Mutations in an antibody Fv against a bacterial DUF4143 domain-containing protein

The target was a bacterial DUF4143 domain-containing protein, or possibly one domain of it: MLGHPVAGGSWEGFVIESLIAAAPDGSAANFYRTAAGAEIDLVMTMPGGAIWVYEIKRSLSPKLERGFHHACEDLKPARRTVIYAGTEAYPLSQDIMVMSLREAAQILRGAAQS

The starting Fv, numbered sequentially along each chain, was: VH: EVKLQESGPGLVAPSQSLSITCTVSGFSLSTSSVNWVRQPPGKGLEWLGMIMPFGSTNYNSALKSRLSISKDNSKSQVFLKMNSLQTDDTARYYCARVEQRRDAGAIAYWGQGTSVTVSS VL: DIELTQSPASLAVSLGQRATISCRASKSLLANGRNYLFWYQQKPGQPPKLLIYLASNRASGVPDRFWGSGSGTDFTLNIHPVEEEDAATYYCQHNGGLPLTFGAGTKLEIK

Here is the predicted structure of the unmutated complex.
Amino acid sequence: MLGHPVAGGSWEGFVIESLIAAAPDGSAANFYRTAAGAEIDLVMTMPGGAIWVYEIKRSLSPKLERGFHHACEDLKPARRTVIYAGTEAYPLSQDIMVMSLREAAQILRGAAQS
Amino acid sequence: EVKLQESGPGLVAPSQSLSITCTVSGFSLSTSSVNWVRQPPGKGLEWLGMIMPFGSTNYNSALKSRLSISKDNSKSQVFLKMNSLQTDDTARYYCARVEQRRDAGAIAYWGQGTSVTVSS
Amino acid sequence: DIELTQSPASLAVSLGQRATISCRASKSLLANGRNYLFWYQQKPGQPPKLLIYLASNRASGVPDRFWGSGSGTDFTLNIHPVEEEDAATYYCQHNGGLPLTFGAGTKLEIK
């Protein structure tokens, strides 16, 4: 499976590239997929080694799938974020935040200043 | 249950290369970052670099030209190589695992370290 | 590089008293509501042991007599009451940018 197979125009691709561009120097970006169905759209390993994961949904009422939860059991990320098309940030659950691309990018740029 | 253990040469001549192996258990290298840190005798701690779950590395810029960190996930081993050793590279070398969840990248699990002396 | 200045370099404290160790960063470690500052204890012949993460959170198994405080550039590790087993060197460490650096250490001795 190609890591970034969709040329140019996809919203998911734009979100991923924007997040990568906002990330601190020394970050590493990957996608995560297993034969067992674990899947995460973007895994960002922060420069200090923490794993932040992102799932990208077009819905204004995003819902996470089984594959995301399985991948999080594998990766045990420090931060889990859902990027959606709306503007408000809110908790989807105790440890999962939903937010716009703009806010997620600001959080990543803020990590770089530390 | 998380364990890291360093194995190295002990004594190395100046100008030679150092190779240290970190063998891990209780976690997977495919999902955890591993750091290398050294401590000269009687002195403080110096971060050397790290290798991330998917193989990317970050190095201390002061040492980057002499360092290489790699791993073999299937063997649960991380490797440190340092070239052109001098006497001031004498130190105890540690590998250490980053805590993934609430600790936000804390270096929480340390090996016992292996002593390396650079001397003729 | 972010520099961490620890003070004092050493201190001697009587059993039951308070030990206070300072760490000052050359650049703010506050990002997105979190302070990326960590404290470690190291006893002779042992690797460092994580005590405090994100400035003020105790790591698993660390007694309540250890606590961290501070924000931005000024951080403090407190030990109260000091016990014999606390004789060790204490290091602060930041995760605010590369390279990761440690303070020079503070040696705590029991009088």

All structures and binding outcomes described here were computed predictions, not measurements.

Round 1 tested VL G97V + L98A in CDR-L3. Gly97 had grazed target Ser114, and Leu98 had rested against target Pro47. The variant was a better predicted binder and became the incumbent. Val97 met target Ala112, and backbone hydrogen bonds joined VL Ala98 to target Asp25 and VL Asn95 to target Gly48, although VH Gln100 lost contacts. The loop probably settled closer to the target, but this round could not apportion the credit.

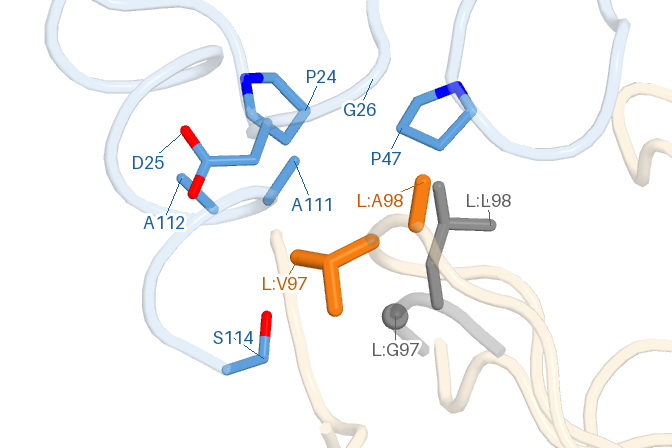
VL G97V + L98A near target Asp25, Pro47 and Ala112, with old side chains gray, new ones orange and target residues blue. Here and below, any dashes link polar atoms that lie close in one sampled model; the text counts only contacts that most of the models share.

Round 2 combined VH F54R + VL L29F. Phe54, in CDR-H2, had lain against target Asn30, Tyr32 and Val43, while Leu29, in CDR-L1, had brushed target Ser114. The result was a far poorer predicted binder. It could not be placed reliably on the target. Putting a charge into a partly nonpolar site may have been costly, though neither mutation was tested alone.

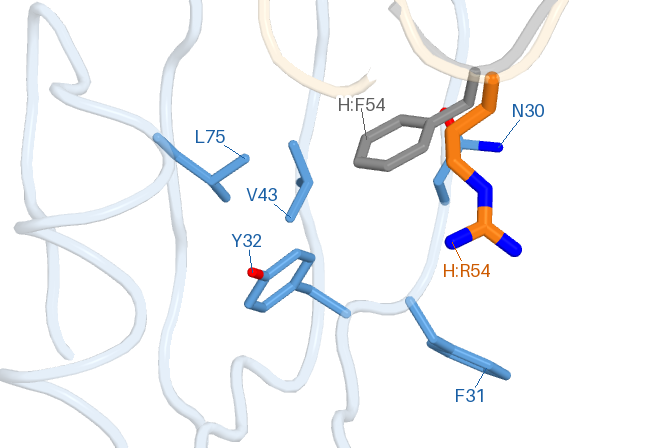
VH F54R beside target Asn30, Tyr32 and Val43.

In round 3, VH S33Y replaced a CDR-H1 serine that touched target Gly49 and hydrogen-bonded to its backbone. This gave a much poorer predicted binder, with no dependable pose. A tyrosine ring probably could not fit where serine had approached the main chain so closely.

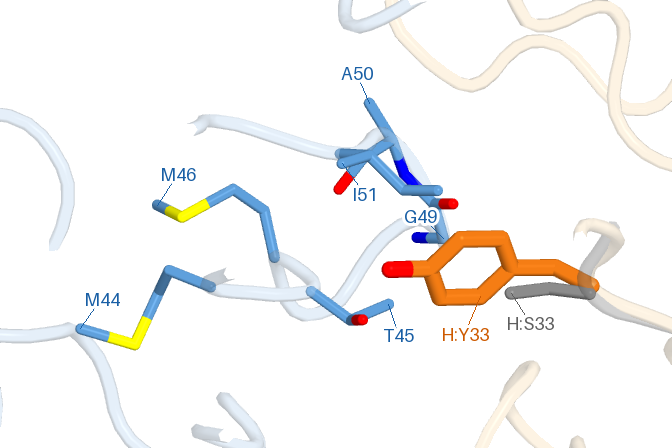
VH S33Y laid onto the earlier pose, near target Thr45, Gly49 and Ile51.

Round 4 tried VH F54Y, adding a hydroxyl to the ring that contacted target Asn30, Tyr32 and Val43. The variant was a far poorer predicted binder. Tyr54 kept Asn30 and hydrogen-bonded to the backbone of target Phe31, but lost Tyr32 and Val43. Accommodating the hydroxyl seemingly displaced the ring, and the new bond did not repay the lost packing.

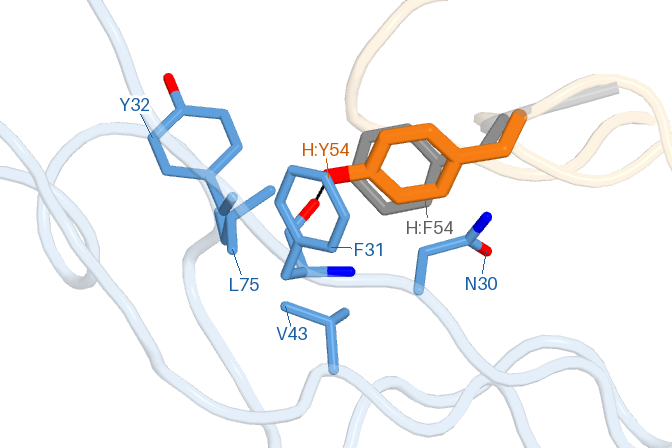
VH F54Y among target Asn30, Phe31, Tyr32 and Val43.

Round 5, VL A98L, restored the original leucine where alanine had shared a backbone hydrogen bond with target Asp25. It yielded a poorer predicted binder. Leu98 regained target Pro47, but the Asp25 bond disappeared, as did the bond from VL Asn95 to target Gly48 and the contact of VL Val97 with target Ala112. Because Val97 was retained, this isolated a benefit of alanine, whose small size probably let the backbones meet.

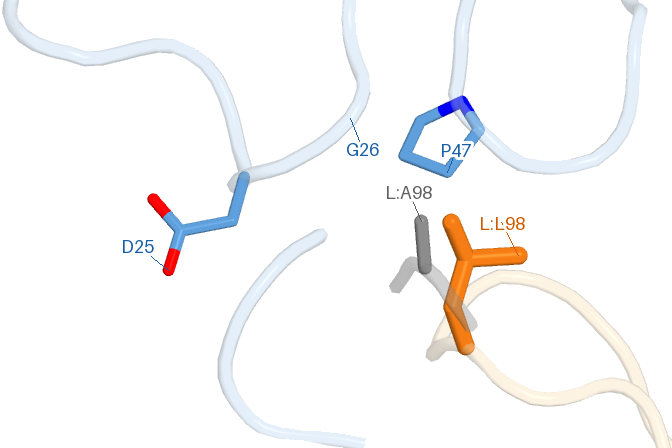
VL A98L near target Asp25, Gly26 and Pro47.

Round 6 introduced VH G105N in CDR-H3, where glycine had only skimmed target Gly48 and Ala50. The design was a poorer predicted binder than the incumbent. Asn105 pressed against both residues and VH Gln100 gained hydrogen bonds to the target backbone, so the contacts did not explain the result. The loop may have needed glycine's conformational freedom.

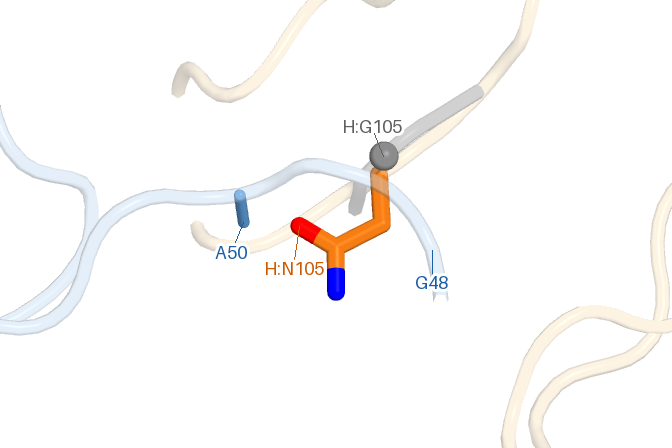
VH G105N beside target Gly48 and Ala50.

In round 7, VL S28H changed a CDR-L1 serine in marginal contact with target Gln113 and Ser114. A better predicted binder resulted, and it became the incumbent. His28 itself only grazed Gln113, but VH Gln100 now lay against target Ala50 and hydrogen-bonded to the backbones of target Ile51 and Lys76. The benefit may have been indirect, through a shift in how the Fv sat.

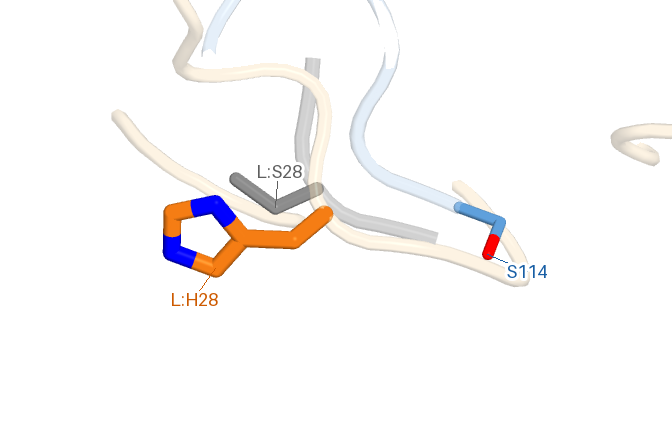
VL S28H near target Ser114.

Round 8 paired VH F54T + VL V97Y. Phe54 had contacted target Asn30, Tyr32 and Val43, and Val97 had touched target Ala112. The pair made a much poorer predicted binder, for which no reliable complex emerged. Threonine may have been too small to replace the ring, or tyrosine too bulky for CDR-L3; their effects could not be separated.

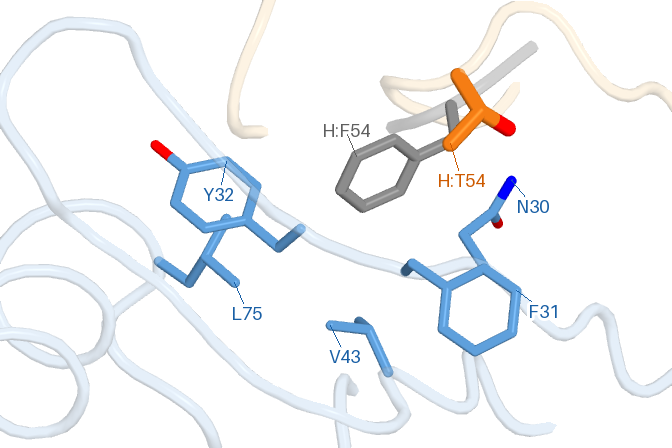
VH F54T laid onto the earlier pose, near target Asn30, Tyr32 and Val43.

Round 9 tested VL N95T + L100F in CDR-L3. Asn95 had sat against target Gly48, their backbones hydrogen-bonded, and Leu100 had just reached target Pro47. This was a far poorer predicted binder, and its placement was uncertain. A branched threonine or a larger ring could each have disturbed the close approach to this target loop.

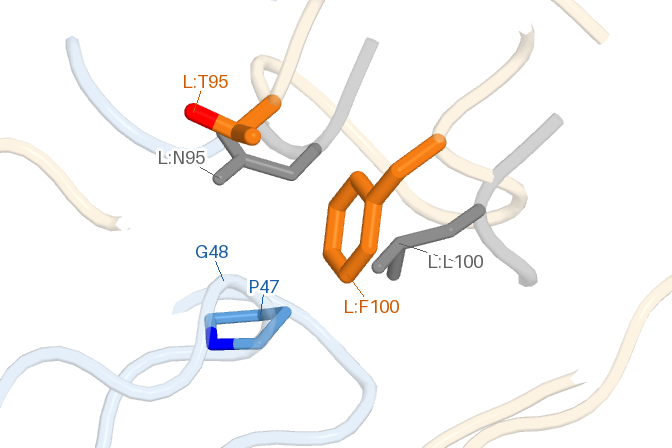
VL N95T + L100F beside target Pro47 and Gly48.

In round 10, VH S33V replaced the serine whose hydroxyl bonded to the backbone of target Gly49. The variant proved a much poorer predicted binder. Val33 still touched Gly49 but could not supply that bond. VH Pro53, Val98 and Gln100 also lost contacts, while VH Thr31 gained some. Together with the tyrosine result, this suggested that the site needed both small size and a hydrogen-bonding group.

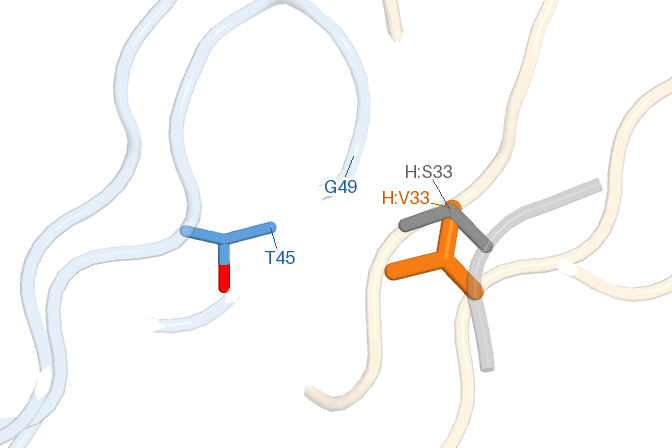
VH S33V near target Thr45 and Gly49.

Round 11, VH F54W, enlarged the aromatic side chain that lay on target Asn30, Tyr32 and Val43. It produced a far poorer predicted binder with no trustworthy pose. Aromatic character alone was apparently not enough, and the indole probably exceeded the available space.

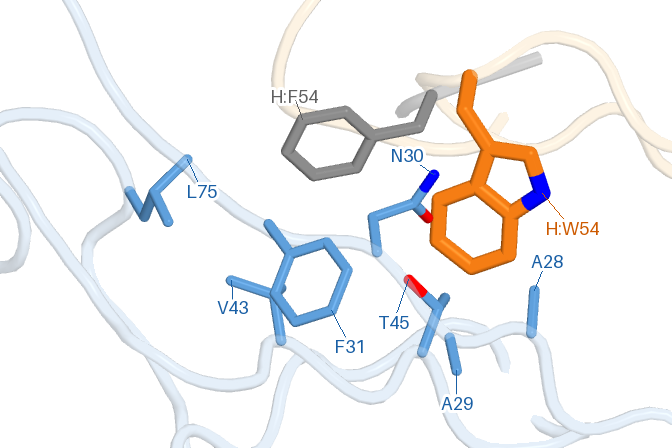
VH F54W laid onto the earlier pose, near target Asn30, Phe31, Val43 and Leu75.

Round 12 tried VH G105R at the glycine that lightly touched target Gly48 and Ala50. The outcome was a much poorer predicted binder. Arg105 reached target Met46, Gly48 and Ala50, but VH Met50 came away from target Gly48 and Gly49, and VL Asn95 lost its bond to Gly48. The long side chain probably crowded its neighbours off the loop, at a position where asparagine had also been unfavorable.

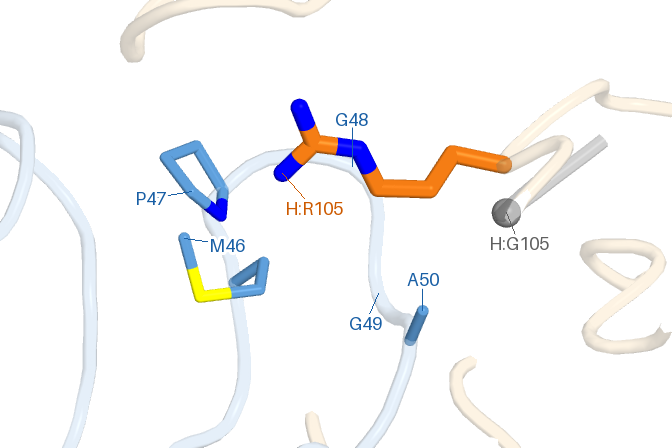
VH G105R beside target Met46, Gly48 and Ala50.

Round 13 combined VH T31I + M52I. Thr31, in CDR-H1, had contacted target Leu75, and Met52, in CDR-H2, had contacted target Thr45. The double mutant was a far poorer predicted binder. Both isoleucines kept those partners, but VH Gln100 lost its contact with target Ala50 and its bond to target Lys76. The altered shapes may have shifted the Fv, though the local contacts did not explain so large a drop or single out either mutation.

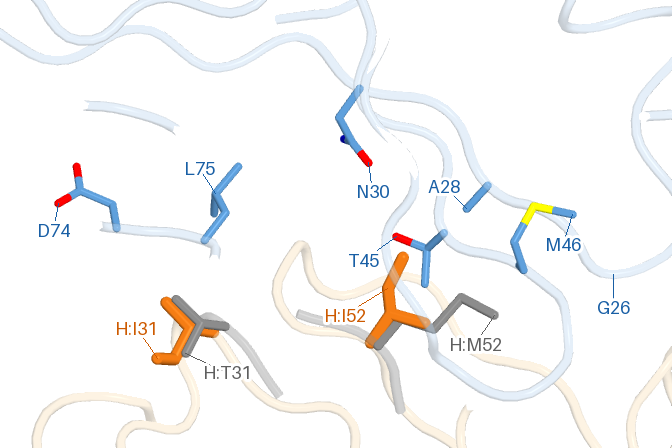
VH T31I + M52I near target Thr45, Asp74 and Leu75.

In round 14, VH S56N lengthened a CDR-H2 residue that had scarcely reached target Ala28. The variant was a better predicted binder and took over as incumbent. Asn56 now rested against Ala28, with no contacts changed elsewhere. The extra reach probably filled a small gap without disturbing its neighbours.

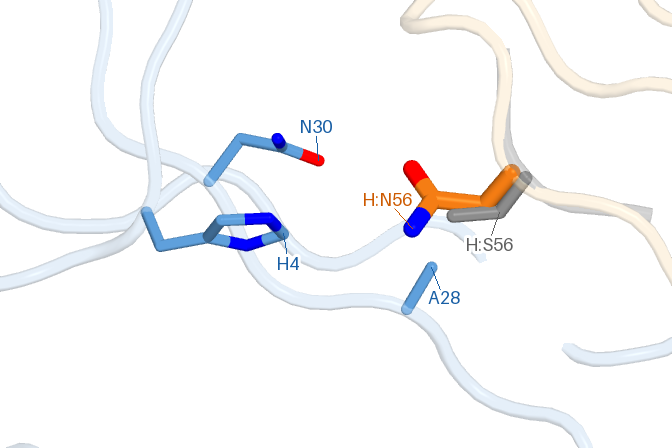
VH S56N near target His4, Ala28 and Asn30.

Round 15 tested VH Q100M in CDR-H3. The glutamine had lain against target Ala50 and Ala78 and hydrogen-bonded to the backbones of target Ile51 and Lys76. A much poorer predicted binder resulted, without a well-defined pose. Methionine is similar in length but lacks the amide, which pointed to those hydrogen bonds as the important loss.

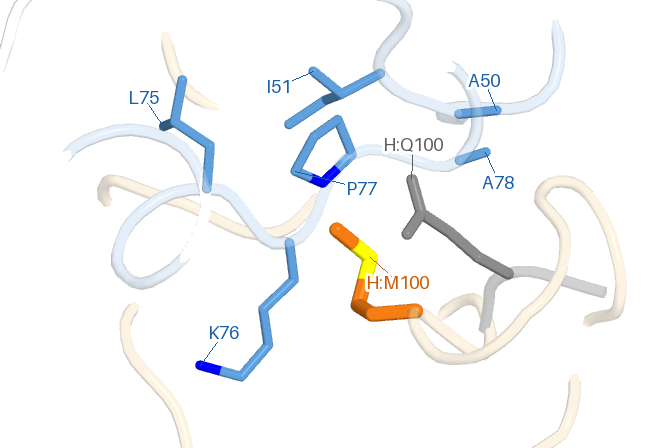
VH Q100M among target Ala50, Ile51, Lys76 and Ala78.

Round 16 introduced VH D103I, also in CDR-H3. Asp103 had contacted target Trp52 and Arg79, bonding to the former through its own backbone and forming a salt bridge with the latter. This design was a far poorer predicted binder. Ile103 made no lasting target contact, the contacts of VH Gln100 were rearranged, and VL Arg34 ended up near target Arg79. The aspartate probably both anchored the loop and offset the positive charge there.

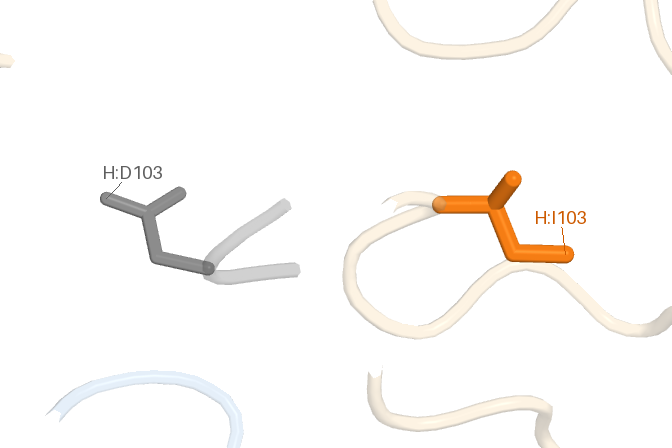
VH D103I with the old binder laid onto the new pose, and no target residue close enough to draw.

The best design was the incumbent from round 14, carrying VH S56N and VL S28H + G97V + L98A. It was a far better predicted binder than the starting Fv, and its interface was modelled with confidence.

Its sequence was: VH: EVKLQESGPGLVAPSQSLSITCTVSGFSLSTSSVNWVRQPPGKGLEWLGMIMPFGNTNYNSALKSRLSISKDNSKSQVFLKMNSLQTDDTARYYCARVEQRRDAGAIAYWGQGTSVTVSS VL: DIELTQSPASLAVSLGQRATISCRASKHLLANGRNYLFWYQQKPGQPPKLLIYLASNRASGVPDRFWGSGSGTDFTLNIHPVEEEDAATYYCQHNGVAPLTFGAGTKLEIK

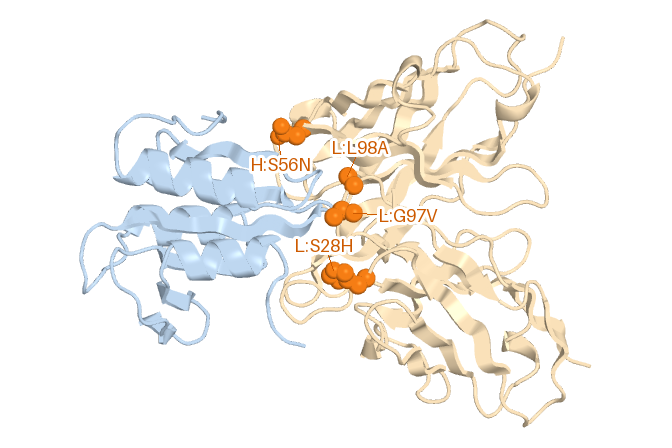
The final complex, with the target pale blue, the binder pale orange and side chains that differ from the start as orange spheres.

Overall, the predictions favored a binder that fitted closely around the target loop at Gly48 and Gly49 and hydrogen-bonded to exposed backbone. VH Ser33 supplied a small hydroxyl-bearing side chain there, VL Asn95 a backbone bond, and VH Met50 and Val98 nonpolar packing. Nearby, the amides of VH Asn58 and Gln100 engaged more target backbone. The predictions also favored phenylalanine at VH 54 against target Tyr32 and Val43, an acidic residue at VH 103 opposite target Arg79, and small residues at VL 98 and VH 105. Modest growth was rewarded at two lightly engaged positions, with asparagine at VH 56 and histidine at VL 28. The changes to avoid were adding a hydroxyl or bulk to the Phe54 ring, replacing the polar anchors with hydrophobic side chains, and crowding the Gly48 loop, even where that created new contacts.